The surface covered by the binder lay in the N-terminal part of a transcriptional repressor from Actinomycetota. It was formed by short stretches of helix and the adjoining loops, and offered a mixture of nonpolar, polar and charged side chains. The binder was a 66-residue miniprotein. All structures and effects on binding described here were computed, by evaluating modelled interfaces, and none was measured.

Target sequence: MPNTEETAAALRVVGYRVTPQRLVIQRTLVELGRHVSAEELLDAVGEQLPNVSLPTVYAALEALGEAGLVRRVAAGRGRALYDARPAEHHHLVCRRCGAVEDLEADVPLTRALSLAAKQGFAPDGAEIVVHGLCSRCAAGR

Starting binder sequence: RVEEEINGFEILTFELPDGRKINVLLYMESGRPIALIWLVDGDPSNFEEVELTKEQAQRLIELAEQ

Predicted complex (target, then binder):
């Protein structure tokens, strides 16, 4: 897991100033260990940073994203969610409630990348987003 | 040892002689302790950055644990 030193170094490599809000927000995301909205993150940091605003949270998330420490995931209903977990994961998106879950599987993408290359594309990665209903929404339709 | 405590990430809070309270966030940068300091009731973007010795950083951690 990235520690505070690694976070600070990553921010400086991409030219961002190391600030209390950027460090606290990154640490809080790591501790939460799930996908969260910027509003949820604002609430979660409120005891340590009581005067932080939502625009400040968005600015920190942008800086951390450029530093490779935070990933932004498009959720259902036009929302964005964020997490600080390492390594690319594939996602399950609920069209009803907008929940984003990890697809905890090693999904071979070699065929998809091969087909892209066959069309003249130079692929450097892929991710899968599975759309549908989460277990809660599927059960309570 | 002090590097491990600093990288464990904590905001330390201290009261100044004039009654104001400050937050201190410590982290290591290239083997040197850095302190980010701002007022508890203030905007975290209005902070001071100060390089400390390892001894100074350890003293701050010890004071906060009391």
């Amino acid at each position: 897991m990235p520690n505070t030193e690694e976070t600070a170094a990553a921010l400086r490599v991409v030219g961002y100033r190391v600030t209390p809000q950027r460090l606290v927000i990154q640490r809080t995301l790591v501790e939460l260990g799930r996908h969260v909205s910027a509003e949820e993150l604002l609430d979660a940091v409120g005891e340590q940073l009581p005067n932080v605003s939502l625009p400040t949270v968005y600015a920190a998330l942008e800086a951390l994203g450029e530093a490779g420490l935070v990933r932004r995931v498009a959720a259902g209903r036009g929302r964005a969610l964020y997490d600080a977990r390492p390594a690319e994961h594939h996602h399950l998106v609920c069209r009803r409630c907008g929940a984003v879950e990890d697809l905890e599987a090693d999904v071979p993408l070699t065929r998809a990348l091969s087909l892209a290359a066959k069309q003249g594309f130079a692929p450097d990665g892929a991710e899968i987003v599975v759309h549908g209903l989460c277990s809660r929404c599927a059960a309570g339709r | 040892r002090v590097e491990e405590e600093i990288n464990g990430f904590e905001i330390l809070t201290f009261e100044l002689p004039d009654g104001r309270k400050i937050n201190v966030l410590l982290y290591m940068e290239s083997g040197r302790p850095i302190a980010l300091i701002w007022l508890v009731d203030g905007d975290p973007s209005n902070f001071e950055e100060v390089e400390l010795t390892k001894e100074q950083a350890q003293r701050l951690i010890e004071l906060a644990e009391q």

Each mutant was made from the working design, the best obtained up to that point, and compared with it. Mutations always refer to the binder.

The first mutation, V40->A, shortened a loop residue that only grazed P50 and N51 of the target. It was predicted to be neutral and was not kept. Alanine retained a faint contact with P50, which suggested that the extra methyl groups of valine contributed little.

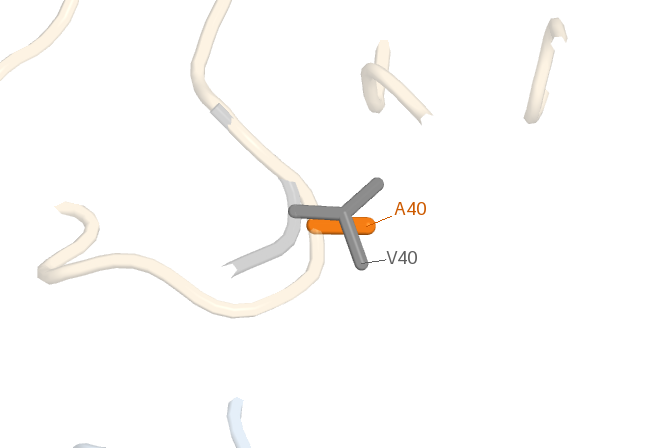
V40->A, with no target residue near enough to draw; in the close-ups the old side chain is gray, the new one orange and target residues blue. Only one of the repeated predictions is pictured each time, with dashes for its possible hydrogen bonds; a bond that most other predictions lack is treated as absent in the text.

W38->M replaced a tryptophan in the third strand that rested on the target's P20. The modelled interface was about as good as before, and tryptophan was retained. Methionine contacted both P20 and L49, while binder L25 and P44 gained contacts with target P20 and V52, respectively. A flexible nonpolar chain could apparently stand in for the indole ring.

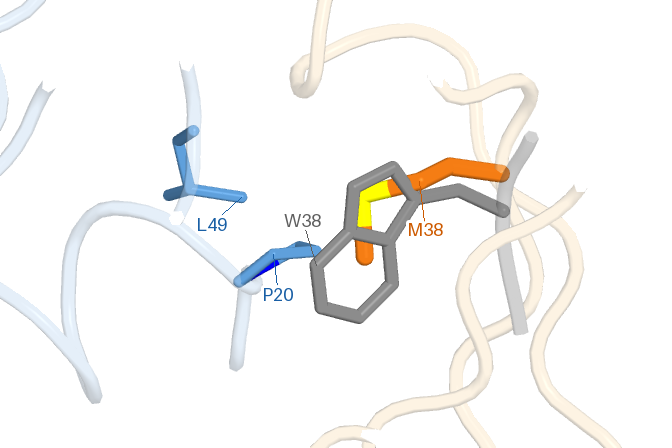
W38->M beside target residues P20 and L49.

In the binder's first helix, E5 had no stable contact with the target. With E5->R the modelled interface improved, and this mutant became the working design. Arginine made no stable contact either, so direct interactions did not explain the gain. The charge reversal may have acted at longer range or on the helix itself.

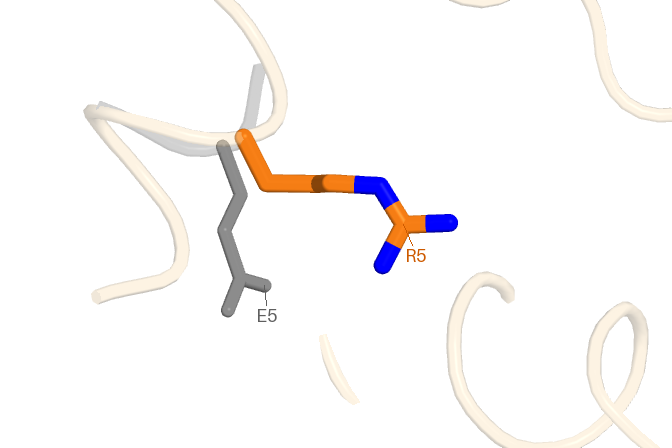
E5->R, with no target residue close enough to be shown.

The neighbouring binder residue, E4, also lay clear of the target. E4->D made no appreciable difference to the prediction and was set aside. Aspartate kept the negative charge and likewise found no partner.

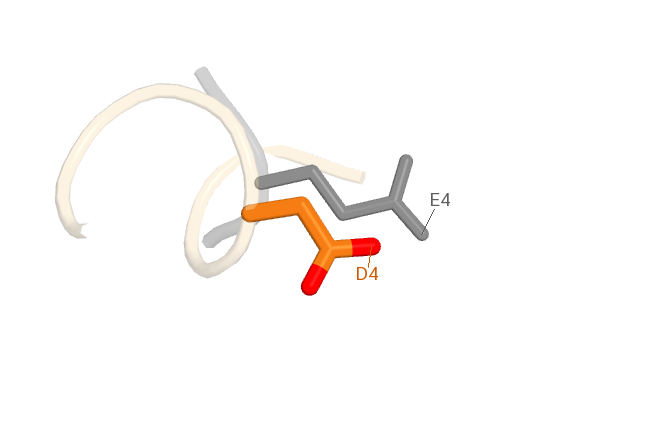
E4->D, with no target residue within drawing distance.

L36->T altered a third-strand leucine that lay against target residues V18, T19 and P20. The predicted loss was large, and the mutant was rejected. Threonine reached only P20, and binder F9 lost its contact with target L23. The shorter, more polar side chain probably left this largely nonpolar patch poorly covered and disturbed the packing nearby.

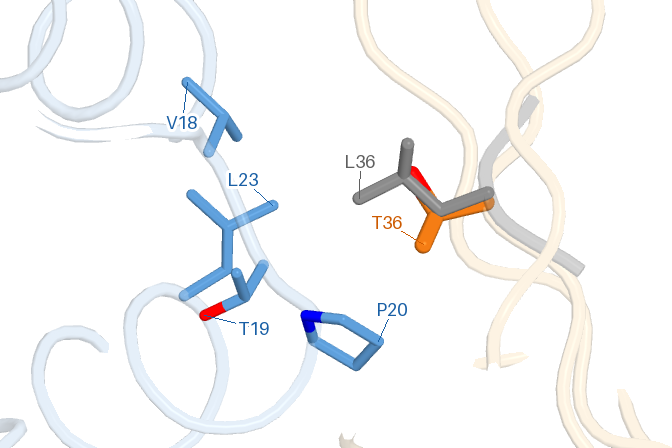
L36->T with V18, T19, P20 and L23 of the target.

The next mutant combined I6->V, F9->W and P44->R. In the working design, helical I6 brushed the target's T4, loop residue F9 packed against L23, V24 and R27, and P44, in another loop, met P20 and L49. Together the mutations were expected to hurt, and none was kept. Tryptophan spread across the target's N-terminal residues and L23, Q26 and R27, but left V24. Valine and arginine formed backbone hydrogen bonds with target T4 and Q21, respectively, and the proline's packing disappeared. New polar contacts may not have compensated for the lost nonpolar ones, although no single mutation could be blamed.

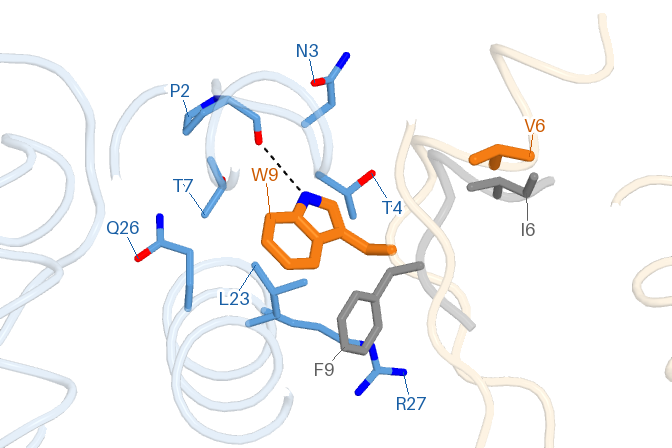
F9->W and I6->V near target residues including N3, T4, L23, Q26 and R27.

D18->S removed the charge from a binder loop residue with no lasting target contact. The predicted effect was negligible, so the working design stood. Serine also stayed out of the interface.

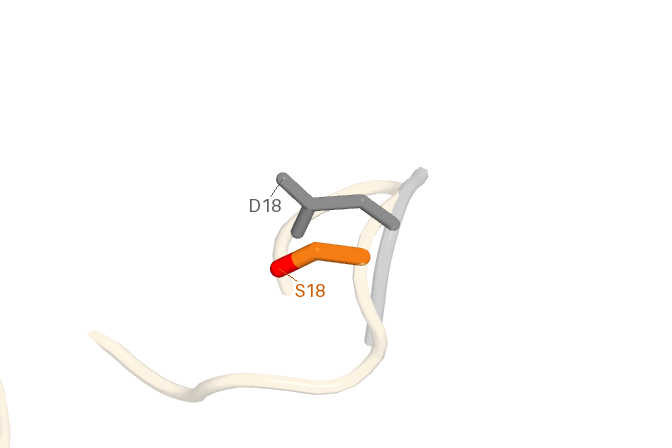
D18->S, for which no target residue lies close enough to appear.

Y27, in the binder's second strand, packed against target T4, A8 and V18 and formed a hydrogen bond with R12. When Y27->L was introduced, the modelled interface deteriorated, and tyrosine was kept. Leucine only skimmed T4 and A8, and binder W38 lost a contact with target L49. The site appeared to reward both the reach of the ring and its hydroxyl group, neither of which leucine could supply.

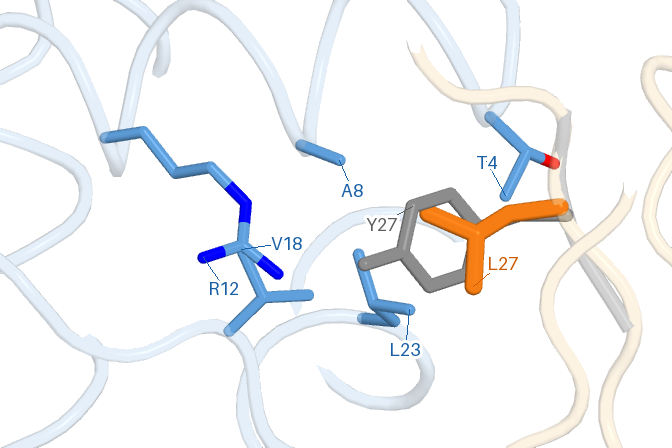
Y27->L among target residues T4, A8, R12, V18 and L23.

Three loop mutations, N7->Q, F9->L and S30->R, were then made together. N7 had contacted the target's N3, F9 had covered L23, V24 and R27, and S30 had lightly touched E5. The combination was predicted to be neutral and was not adopted. Glutamine made no stable contact and leucine barely reached R27, whereas backbone hydrogen bonds appeared between binder R30 and target E5 and between binder V40 and target N51. These may have offset the lost packing, but the individual effects could not be separated.

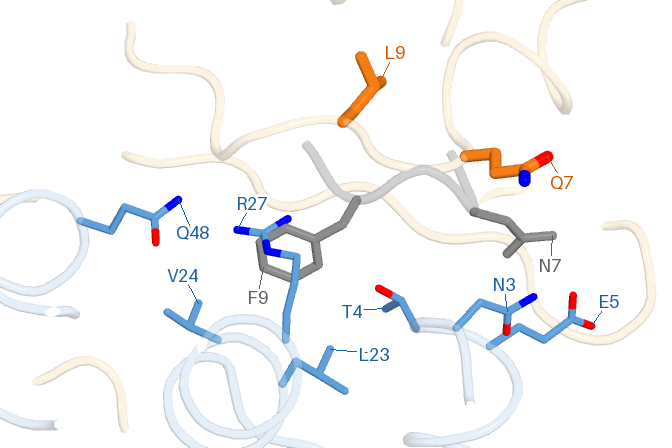
F9->L and N7->Q with target residues including N3, T4, L23, V24 and R27.

K54->D reversed a charge in the binder's second helix, at a position with no persistent target contact. It was predicted to be beneficial and was carried forward. Aspartate remained outside the interface, but binder F9 and S30 gained backbone hydrogen bonds with target R27 and E5, respectively, and L25 settled onto target P20. Binder M28 and E29 lost some packing. The effect was presumably indirect, and the contacts did not reveal its cause.

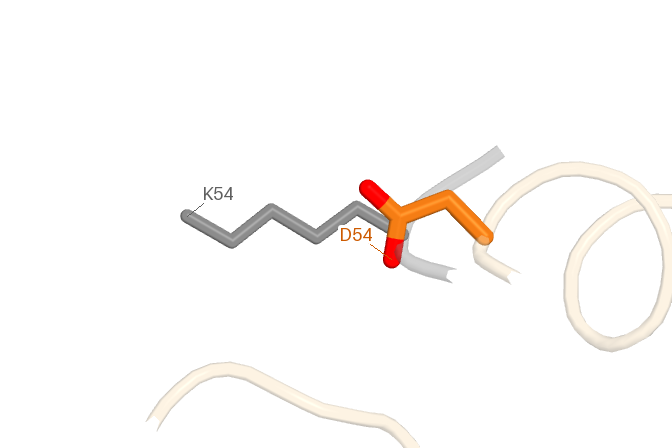
K54->D, with no target residue in range of the close-up.

Another mutant carried N7->R, E10->K and G42->S. At this stage neither N7, in a loop, nor E10, in the first strand, held a steady target contact, and loop residue G42 just touched the target's N51. The set gave a predicted gain and became the working design. The new side chains did little directly: arginine grazed target R27, serine grazed N51 and lysine had no partner. However, binder D43 now formed hydrogen bonds with the side chain and backbone of target S53, and E29 again packed against R12, while hydrogen bonds from D41 and S45 were lost. A repositioned loop may have contributed, but the gain could be assigned only to the set as a whole.

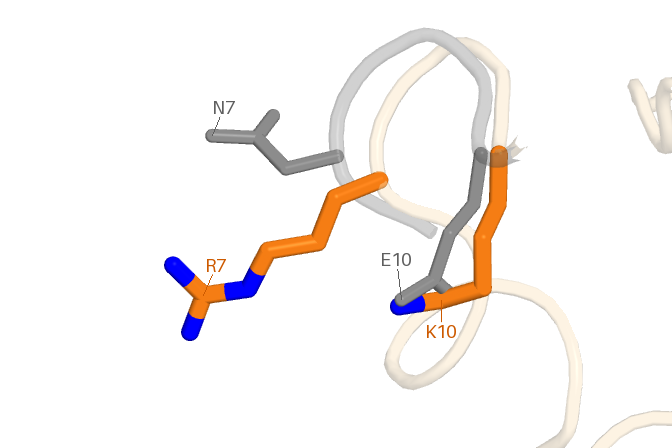
N7->R and E10->K, with no target residue near enough to include.

N23->G removed a second-strand side chain that made marginal contact with target Q48 and P50. The modelled interface neither improved nor deteriorated appreciably, and asparagine stayed. Glycine had no stable contact, while binder V40 gained packing on target P50 and P44 lost it on Q21. The position seemed peripheral.

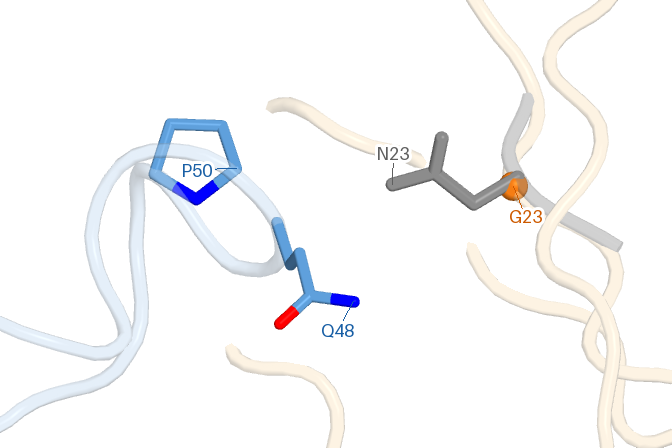
N23->G next to target residues Q48 and P50.

Further along that strand, binder L25 sat against P20 and L23 of the target. L25->Q was predicted to be strongly deleterious and was discarded. The mutant could not be placed on the target with confidence, so no new contacts could be described. A plausible reason was that an amide was ill suited to a nonpolar site with few hydrogen-bonding partners.

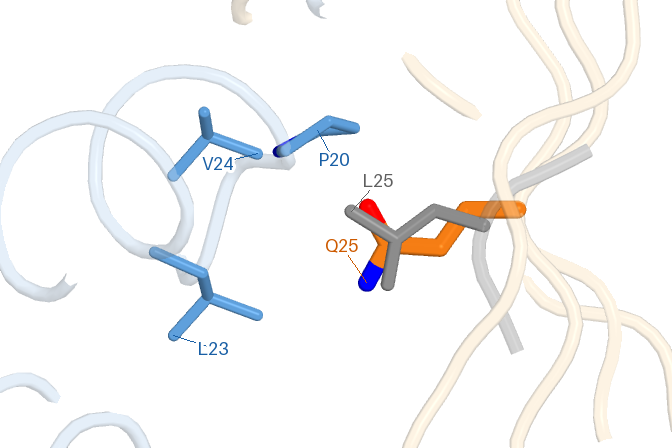
L25->Q with target residues P20, L23 and V24.

E29->A, S42->T and F47->Q were introduced as a group. Second-strand E29 had formed a salt bridge with target R12, loop residue S42 had brushed N51, and F47, also in a loop, had lain across R17, T19 and P20. A predicted loss followed, and the working design was unchanged. Alanine could not maintain the salt bridge, and threonine behaved much like serine. Glutamine kept T19 and P20 and formed a hydrogen bond with the backbone of V18, but no longer packed on R17. Losing the charge pair, the aromatic ring or both could account for the result.

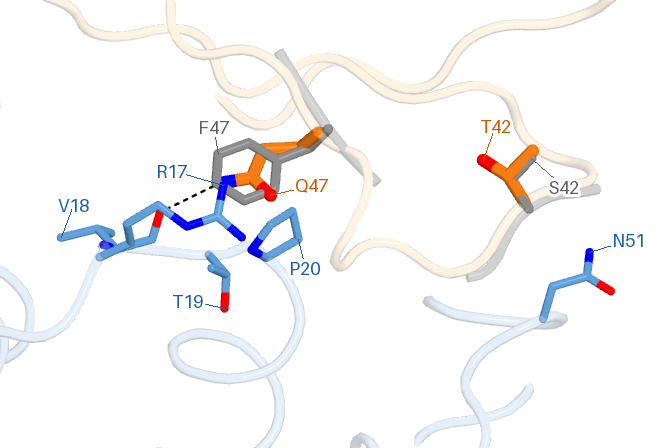
F47->Q and S42->T with target residues R17, V18, T19, P20 and N51.

F9->I was examined on its own. The phenylalanine now contacted target T4, L23, V24 and R27, with a backbone hydrogen bond to R27. The mutation was expected to hurt and was not retained. Isoleucine preserved these interactions except for the one with V24, and binder D43 lost its hydrogen bond to the side chain of target S53. The flat ring may have fitted better than a β-branched chain. Yet the earlier leucine mutant had also left V24 without a net predicted loss, albeit alongside other mutations, so that contact alone was an uncertain explanation.

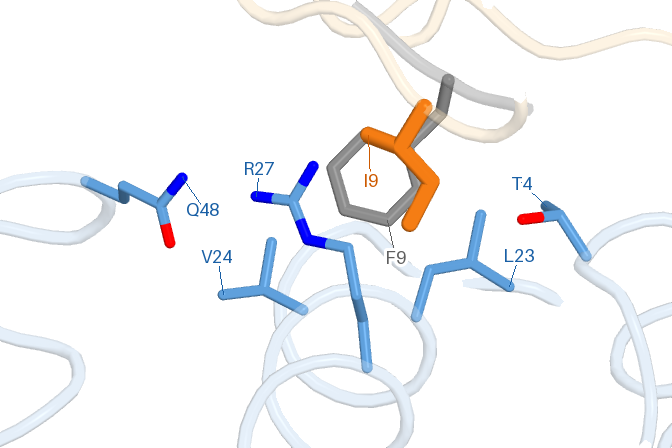
F9->I among target residues T4, L23, V24, R27 and Q48.

D41->E lengthened an acidic loop residue that lay at the edge of the target's N51. The prediction was essentially unchanged, and the mutation was dropped. Glutamate made the same faint contact, so the added length seemed to offer nothing.

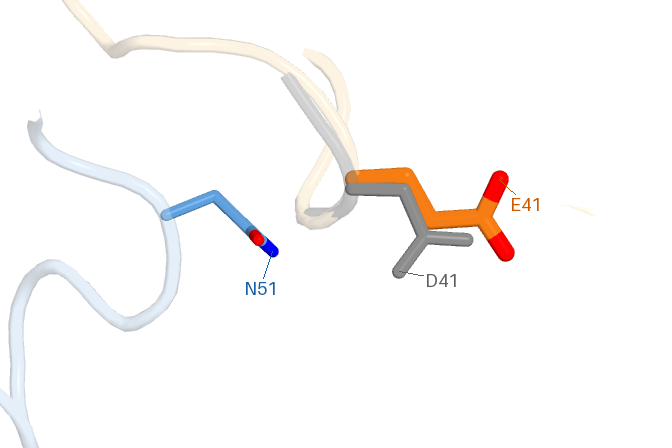
D41->E beside target residue N51.

L25->F placed an aromatic ring where leucine had packed against target P20 and L23. The modelled interface deteriorated sharply, and leucine was retained. Phenylalanine contacted T4, L23 and V24 but not P20, and binder F9 lost its hold on L23, suggesting that the larger ring crowded its neighbour. Taken with the glutamine mutant, this implied that the site required the right shape as well as nonpolar character.

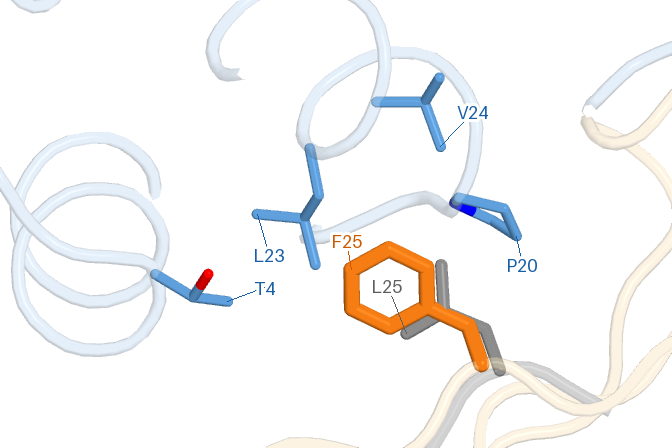
L25->F with target residues T4, P20, L23 and V24.

The best design overall thus carried E5->R, N7->R, E10->K, G42->S and K54->D. Its interface was modelled with confidence, and it was predicted to bind much better than the starting design.

Final binder sequence: RVEERIRGFKILTFELPDGRKINVLLYMESGRPIALIWLVDSDPSNFEEVELTDEQAQRLIELAEQ

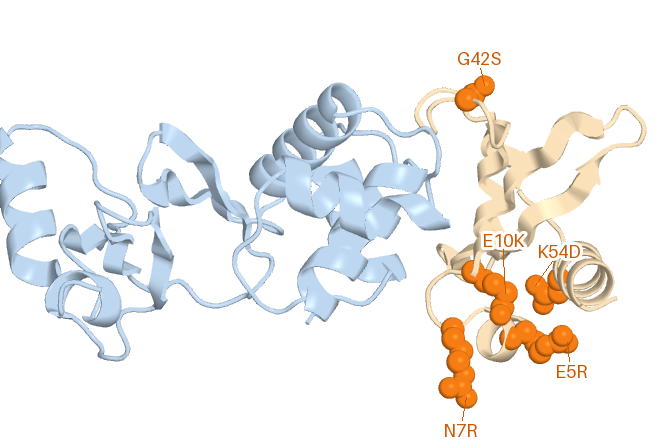
The final complex, with the target in pale blue, the binder in pale orange and side chains that differ from the start as orange spheres.

The predictions favored a binder that covered the target's V18, T19, P20 and L23 with closely fitting nonpolar side chains. Leucine at binder positions 25 and 36 mattered most, and tyrosine at 27 joined this packing to a hydrogen bond with target R12. Phenylalanine was the best-supported choice at 9, whereas 38 accepted tryptophan or methionine. Around this core, the favored design kept F47 and P44 against target P20, E29 and E49 paired with R12, and D43 bonded to S53, although none of these was tested alone. The changes to avoid were polar or bulkier residues at 25, a small polar residue at 36, loss of the tyrosine at 27 and isoleucine at 9. The predicted gains came from mutations with little or no direct contact, mostly changes of charge, and since these ran in both directions they supported no simple rule about net charge.